# Antibody variants against ferredoxin Fdx8

The target was ferredoxin Fdx8 from Sorangium cellulosum: MAYVIAEPCVATCDTACVPVCPVDCIHGPLAADEISRIPEGERKTRLAGLQLYIDPESCICCGACENECPVGAIFDEDELPAEWQRYREINARFFDDRAKERAPEET

The starting Fv, numbered sequentially along each chain: VH: QVQLVQSGAEVKKPGASVKVSCKASGYTSSMLIINWVRQATGQGLEWMGWIIVKRGKTGYAQKFQGRVTMTRNTSISTAYMELSSLRSEDTAVYYCARFAITKGILYFDYWGQGTTVTVSS VL: QSVLTQPPSVSAAPGQKVTISCSGSSSNIGKNAVSWYQQLPGTAPKLLIYDNKKRSSGIPDRFSGSKSGTSATLGITGLQTGDEADYYCGTLIKYLGITVVFGGGTKLTVL

Backbone model:
């Protein structure tokens, strides 16, 4: 059970959702600070086909991210529109290679 | 006015299981995330995991994966922690504590009174 | 055993000042906010400080917190005999979910 980032995020990637996630489960193909530095006139081109994703295993379902998204791209999984049901798997599969990041030494 | 009230002390033999309850009251949010933290006599605090009471979703500390099960009863706002295959080193006070969330920051704002679990042969 | 290192004990006379250190790493304190808990003898822990330096409701301003790099500090001024307790720092590790980690605790003795 998790929140899901759907189609309005594609080519938008506002990133306001990232800092409000208390478990840091929102990620994308570029770091949030890289995305925020893209000049406004270049965003549509450089973000074409890109979105942010929620890790469904880590999500604690607090809803803070939904409240912060300016384009209404984030939904409780149970309230995801029918035309966007595919985004459940799209978000989840982004995290299939969870071992890509180095584990913290003290874990 | 949030209160977390835990079940009473338990004495168990090695190999048994124990189930501790934590009832929450006085909160107005639908989001209640209860953590379990234990403390052996004269020792520090050891985090065991969390449960989202409304959803039943859990996250366990690696050390306890396979031995701990956290459950809930949403109708009475109660979380449970069950620890199986008990050993003498599991003798501790078991606390429940609520996650508070402030601007992306997690911390424990309320704690239960603690439940003493003694494992003796 | 504890991920975060605290001195085992500190002491000072009533009215004096004491600090309690909490040493971690870049993957815990370096990235994540620190909280501090007071445990009076025979009682449950109580929140003192969250988000590195913010006092919980009802906590007097003689309790303070700070964070620099991978270390955090709890400061207590105007010591009272009622401050005699164990003090714990806590923070998170955020890697494929969360892990909550605590310091080993510091016993404060007043005089």

All structures and binding effects described here were computed, not measured in a laboratory.

1. The first candidate was heavy W50V + light K94F. The tryptophan had rested on target I60, while the lysine hydrogen-bonded to the target's P22 backbone and lay against V23 and D24. The variant showed greatly reduced predicted binding and had no reliable pose. Lost cover over target I60 may have contributed, although neither swap was isolated.

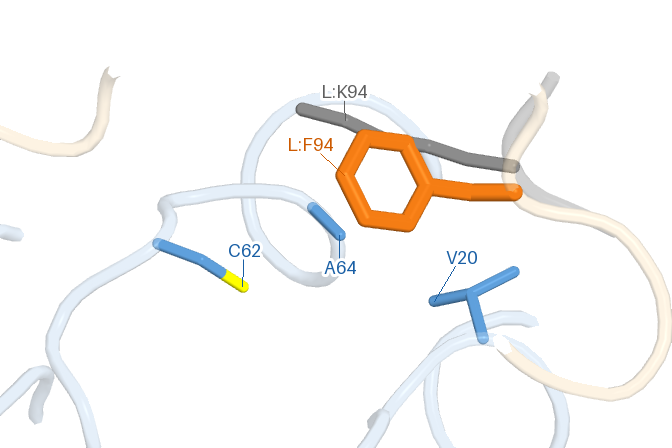
Light K94F near target V20, C62 and A64, with the old binder overlaid on the new pose (old side chain gray, new orange, target blue). Here and below, any dashes link polar atoms that lie close in one sampled model; the text counts only contacts that most of the models share.

2. Heavy G104I + light N28K + light K94V replaced that lysine, a glycine grazing target V20 to P22, and an asparagine hydrogen-bonded to target E106. The swaps left the Fv a far weaker predicted binder. It could not be placed with confidence, so crowding at the former glycine remained only a possibility.

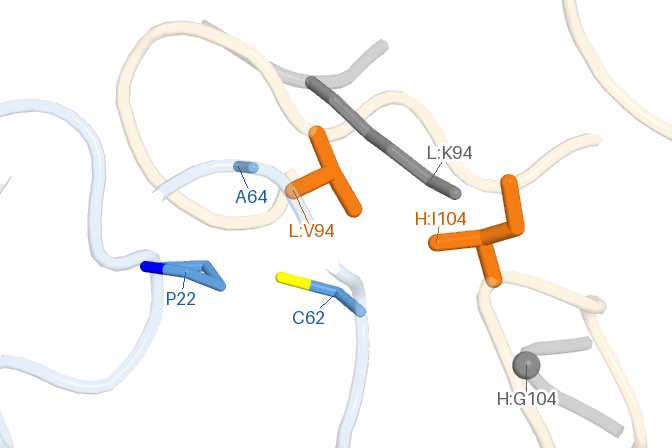
Light K94V and heavy G104I near target P22, C62 and A64, with the old binder overlaid on the new pose.

3. Heavy R55K + heavy I101L + light I98L changed an arginine that touched target M1 and paired with D76, and isoleucines lying on target P22 and V23, respectively. In silico, affinity rose, and this became the best design so far. In a shifted pose, heavy K55 paired with both target D76 and D78, heavy L101 added target C62, and light K94 formed a salt bridge with target D24. These gains apparently outweighed the light chain's lost hydrogen bonds to target E106.

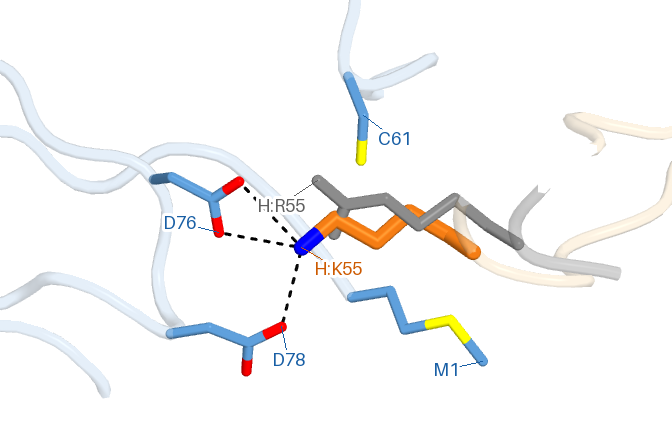
Heavy R55K beside target M1, C61, D76 and D78.

4. Heavy I52V + heavy L101W altered the isoleucine on target I60 and the leucine on target P22 and C62. As a result, some predicted affinity was lost. Tryptophan kept the leucine's partners, but valine scarcely reached target I60 and the salt bridge to target D24 disappeared, suggesting a looser fit.

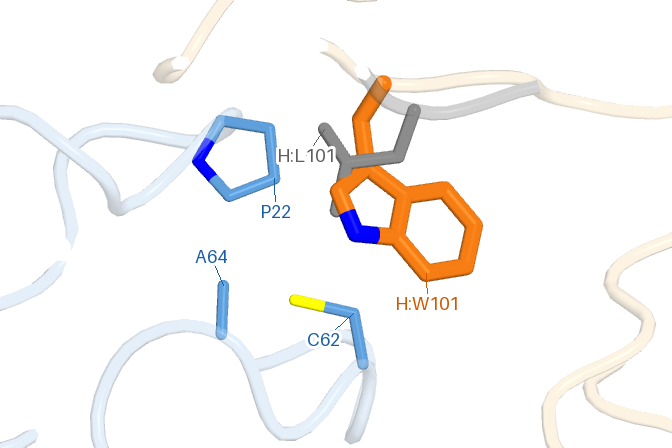
Heavy L101W beside target P22, C62 and A64.

5. Heavy W50L + light L98K replaced side chains resting on target I60 and V23, respectively. Once they were introduced, the Fv became a much weaker predicted binder, with no dependable pose. Shrinking the aromatic cover and putting a charge against valine could each have spoiled nonpolar packing.

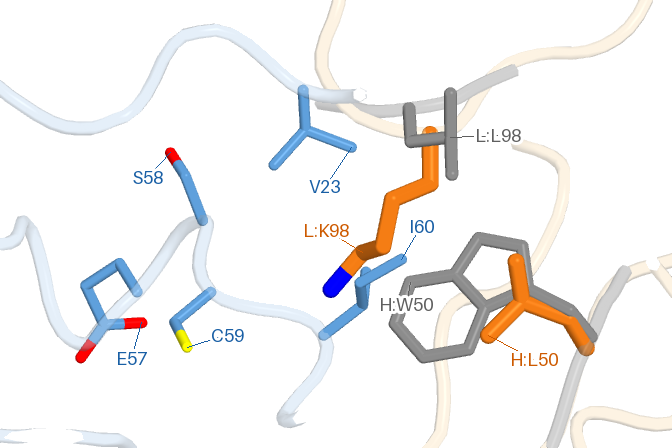
Light L98K and heavy W50L with target V23 and E57 to I60.

6. Heavy L101V + heavy L106A shortened two leucines on target P22, which also touched target C62 and I60, respectively. The variant showed sharply reduced binding in the model. Neither secondary contact survived, alanine only brushed target P22, and light K94 lost its hydrogen bond and salt bridge. The smaller side chains probably left this hydrophobic patch underfilled.

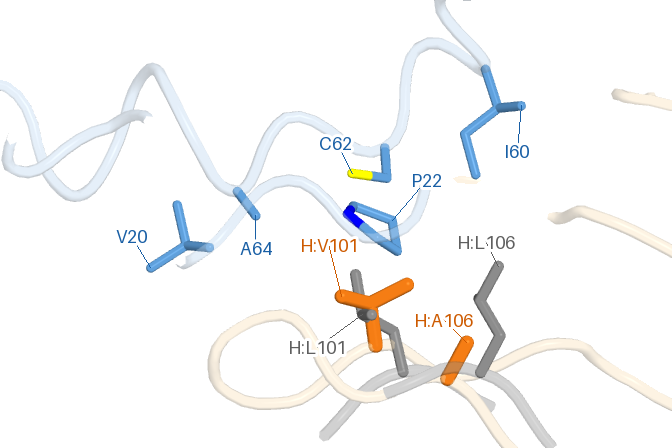
Heavy L101V and L106A around target P22, I60 and C62.

7. Heavy I33Y + light L92F + light K94Y put rings in place of an isoleucine on target I60, a leucine skimming target P22, and the lysine paired with target D24. This left the Fv a far weaker predicted binder. Heavy Y33 hydrogen-bonded to the target's I60 and C62 backbone, but the pose moved and the salt bridge was gone. The added bulk may have cost more than the new bonds returned.

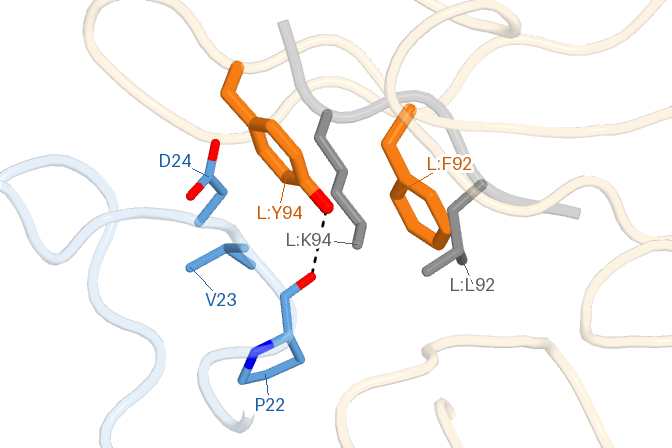
Light K94Y and L92F with target P22, V23 and D24.

8. Heavy I52N + heavy K55H exchanged the isoleucine on target I60 and the lysine bridging target D76 and D78. Computed affinity rose, making this the best design so far. Heavy N52 hydrogen-bonded to the backbone of target I60 and C61, heavy H55 hydrogen-bonded to target D76, and heavy K54 paired with that same aspartate. Satisfying backbone polar groups with a small amide was a plausible source of the gain.

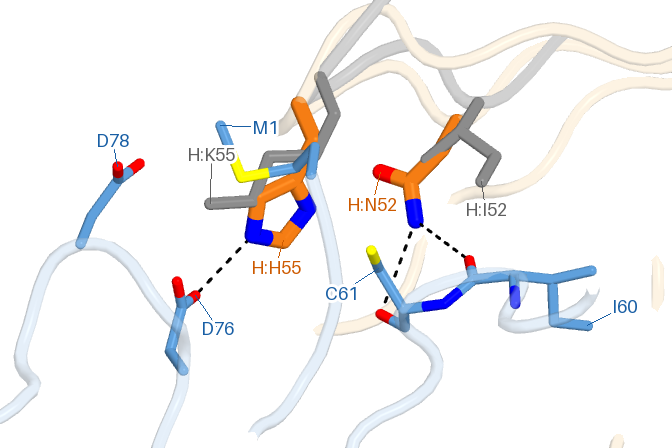
Heavy K55H and I52N with target M1, I60, C61, D76 and D78.

9. Heavy V53I + light Y95L changed a valine with no lasting target contact and a tyrosine just reaching target R102. Predicted affinity was neither gained nor lost. Neither new residue engaged the target steadily, as one might expect of peripheral positions.

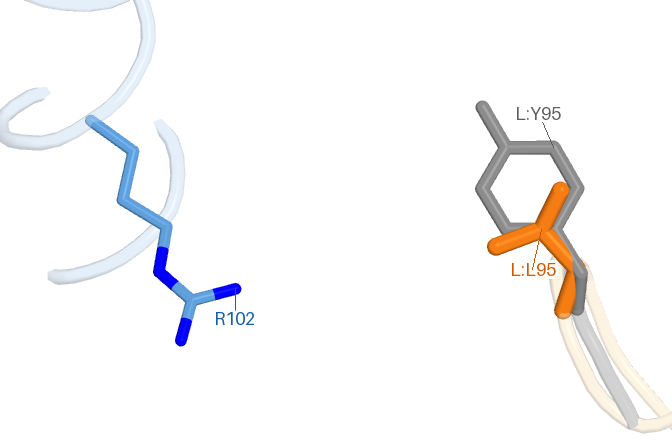
Light Y95L with target R102.

10. Heavy M31V + light L98I altered residues lying on target C62 and V23, respectively. With both in place, the modelled Fv bound neither more tightly nor more weakly. Both contacts persisted, so these sites seemed to accept different nonpolar shapes.

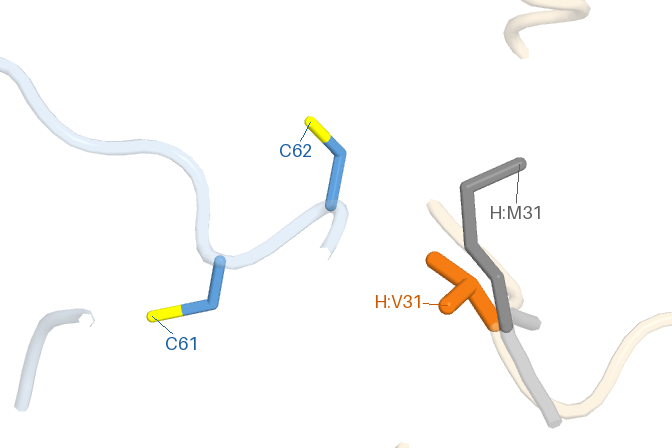
Heavy M31V beside target C61 and C62.

11. Heavy K103G + light L98V removed a lysine grazing target P19 and shortened the leucine on target V23. The variant showed essentially unchanged predicted binding. Valine still reached target V23, and the lysine had probably contributed little.

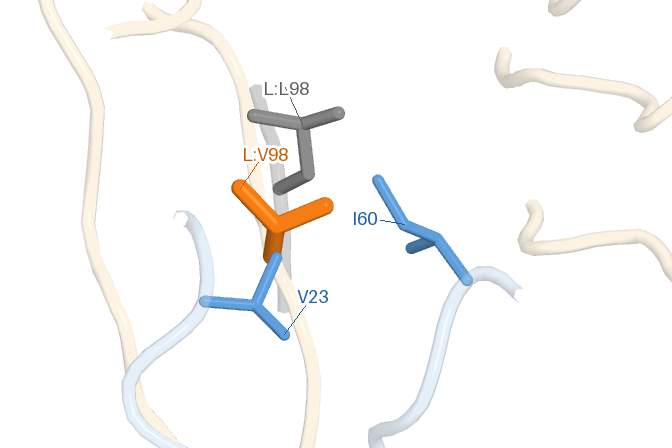
Light L98V with target V23 and I60.

12. Heavy N52F + heavy L101Y + light K94M replaced the backbone-binding asparagine, the leucine on target P22 and C62, and the lysine spanning target P22 to D24. The swaps left a far weaker predicted binder without a trustworthy pose. Lost polar bonds and added bulk were both plausible causes.

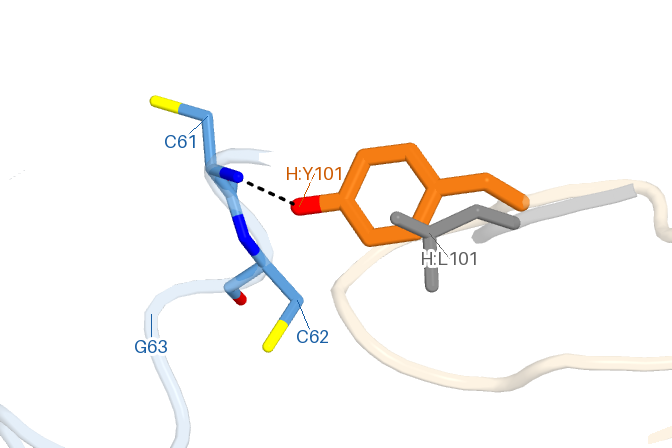
Heavy L101Y near target C61, C62 and G63, with the old binder overlaid on the new pose.

13. Heavy L101W + heavy G104V enlarged that leucine and the glycine skirting target P19, V20 and P22. In silico, affinity fell steeply. Tryptophan held target C62 but lost P22, and heavy H55 no longer lay against target M1 or D76. A bulkier CDR-H3 may have disturbed the seating of the neighbouring loop.

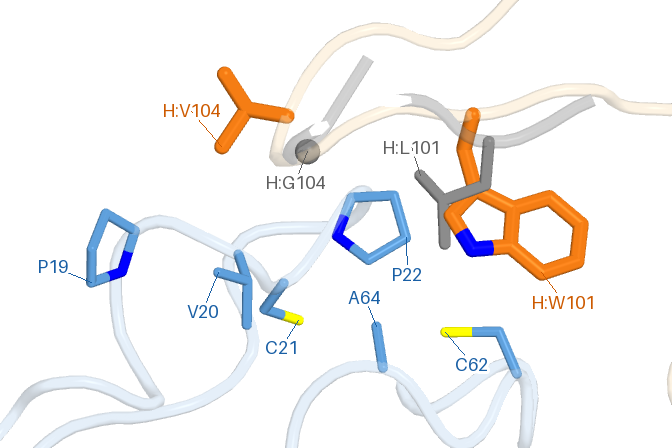
Heavy L101W and G104V with target P19 to P22, C62 and A64.

14. Heavy M31F + light I93V changed the methionine on target C62 and an isoleucine by then without a steady partner. No appreciable affinity was gained or lost in the prediction. Phenylalanine kept the contact and valine made none, again suggesting latitude at heavy 31.

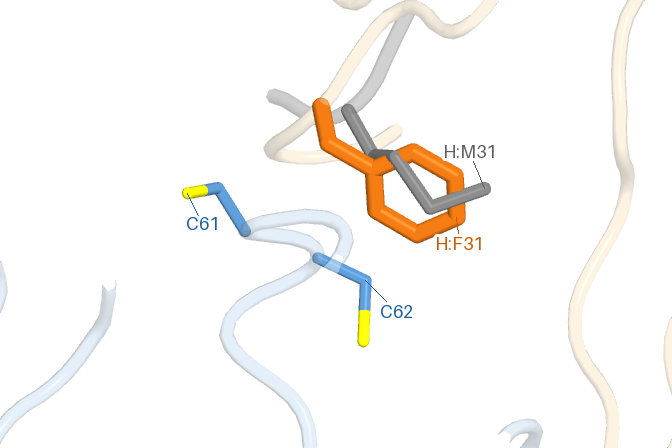
Heavy M31F beside target C61 and C62.

15. Heavy L101W + heavy L106I exchanged both leucines over target P22. Once they were introduced, the Fv became a weaker predicted binder. Both still touched the proline, but heavy I106 missed target I60, and heavy H55 lost its packing against target D76. Shape apparently mattered here as well as hydrophobicity.

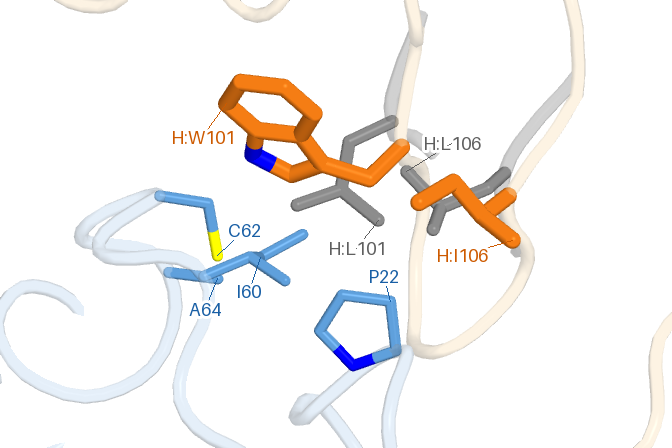
Heavy L101W and L106I around target P22, I60, C62 and A64.

16. Heavy I34M + light L96P replaced an isoleucine with no stable target contact and a leucine brushing target R102. The variant showed about the same predicted binding. The backbone of light P96 hydrogen-bonded to target S58, and light Y95 settled on target D24 and C25, perhaps offsetting the polar bonds lost by light K94.

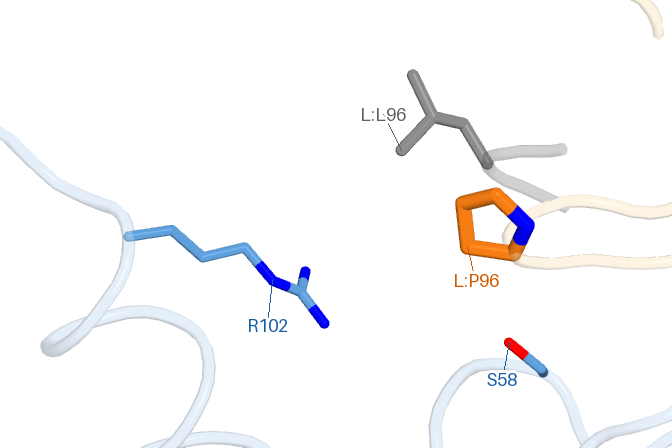
Light L96P with target S58 and R102.

17. Heavy L101I + light L92I changed one leucine on target P22 and C62 and another at the edge of that proline. This left an equally good predicted binder. Each isoleucine kept the earlier contacts, suggesting that either isomer fitted.

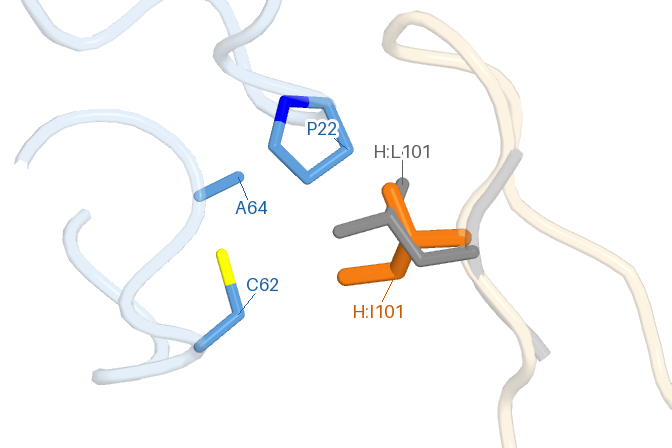
Heavy L101I beside target P22, C62 and A64.

18. Heavy H55K + light K53N replaced the histidine on target M1, C61 and D76, and a lysine lacking a steady partner. In silico, affinity rose slightly, and this became the best design so far. Heavy K55 regained salt bridges to target D76 and D78, while heavy K54 gave up its own, a trade that could explain the small margin. Light N53 made no lasting contact.

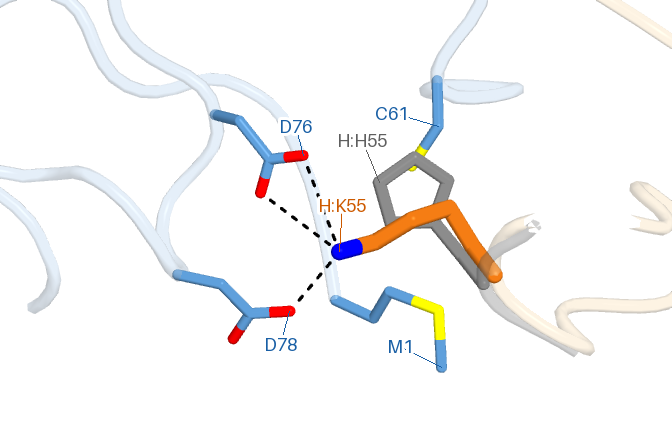
Heavy H55K beside target M1, C61, D76 and D78.

19. Heavy K55N + light K94I removed the lysine paired with target D76 and D78 and the one spanning target P22 to D24. Predicted affinity was neither gained nor lost. Asparagine kept only target M1 and isoleucine only target V23, while heavy K54 paired with target D76 again, possibly compensating. Neither replaced lysine appeared indispensable in this setting.

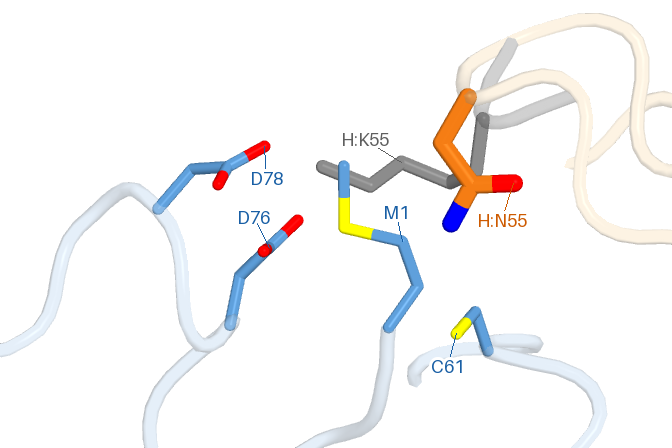
Heavy K55N with target M1, C61, D76 and D78.

Candidate 18 was the best overall, with a confidently modelled interface and far better predicted binding than the start. It carried heavy I52N + heavy R55K + heavy I101L + light K53N + light I98L.

Its sequence: VH: QVQLVQSGAEVKKPGASVKVSCKASGYTSSMLIINWVRQATGQGLEWMGWINVKKGKTGYAQKFQGRVTMTRNTSISTAYMELSSLRSEDTAVYYCARFALTKGILYFDYWGQGTTVTVSS VL: QSVLTQPPSVSAAPGQKVTISCSGSSSNIGKNAVSWYQQLPGTAPKLLIYDNNKRSSGIPDRFSGSKSGTSATLGITGLQTGDEADYYCGTLIKYLGLTVVFGGGTKLTVL

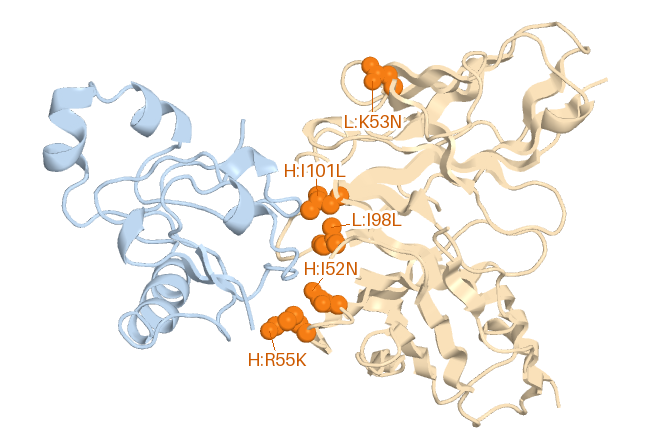
The final complex, with the target pale blue, the binder pale orange and side chains differing from the start as orange spheres.

The predictions favored close nonpolar packing over target I60, P22 and C62, supplied by heavy I33 and W50, leucine or isoleucine at heavy 101, and leucine at heavy 106. Beside this patch they favored polar groups that reached the target's backbone: asparagine at heavy 52 for target I60 and C61, with heavy K57, never varied, bonding to target M1, P56 and C59. Lysines at heavy 55 and light 94 suited the nearby aspartates, although one candidate did about as well without them. Heavy 31 and light 98 accepted several nonpolar side chains.

The predictions disfavored candidates that shrank heavy 50 or 106, put a ring at heavy 33, heavy 101 or light 94, enlarged heavy G104, or placed lysine at light 98. Each of those swaps came with others, so the warnings apply most firmly to the combinations tried.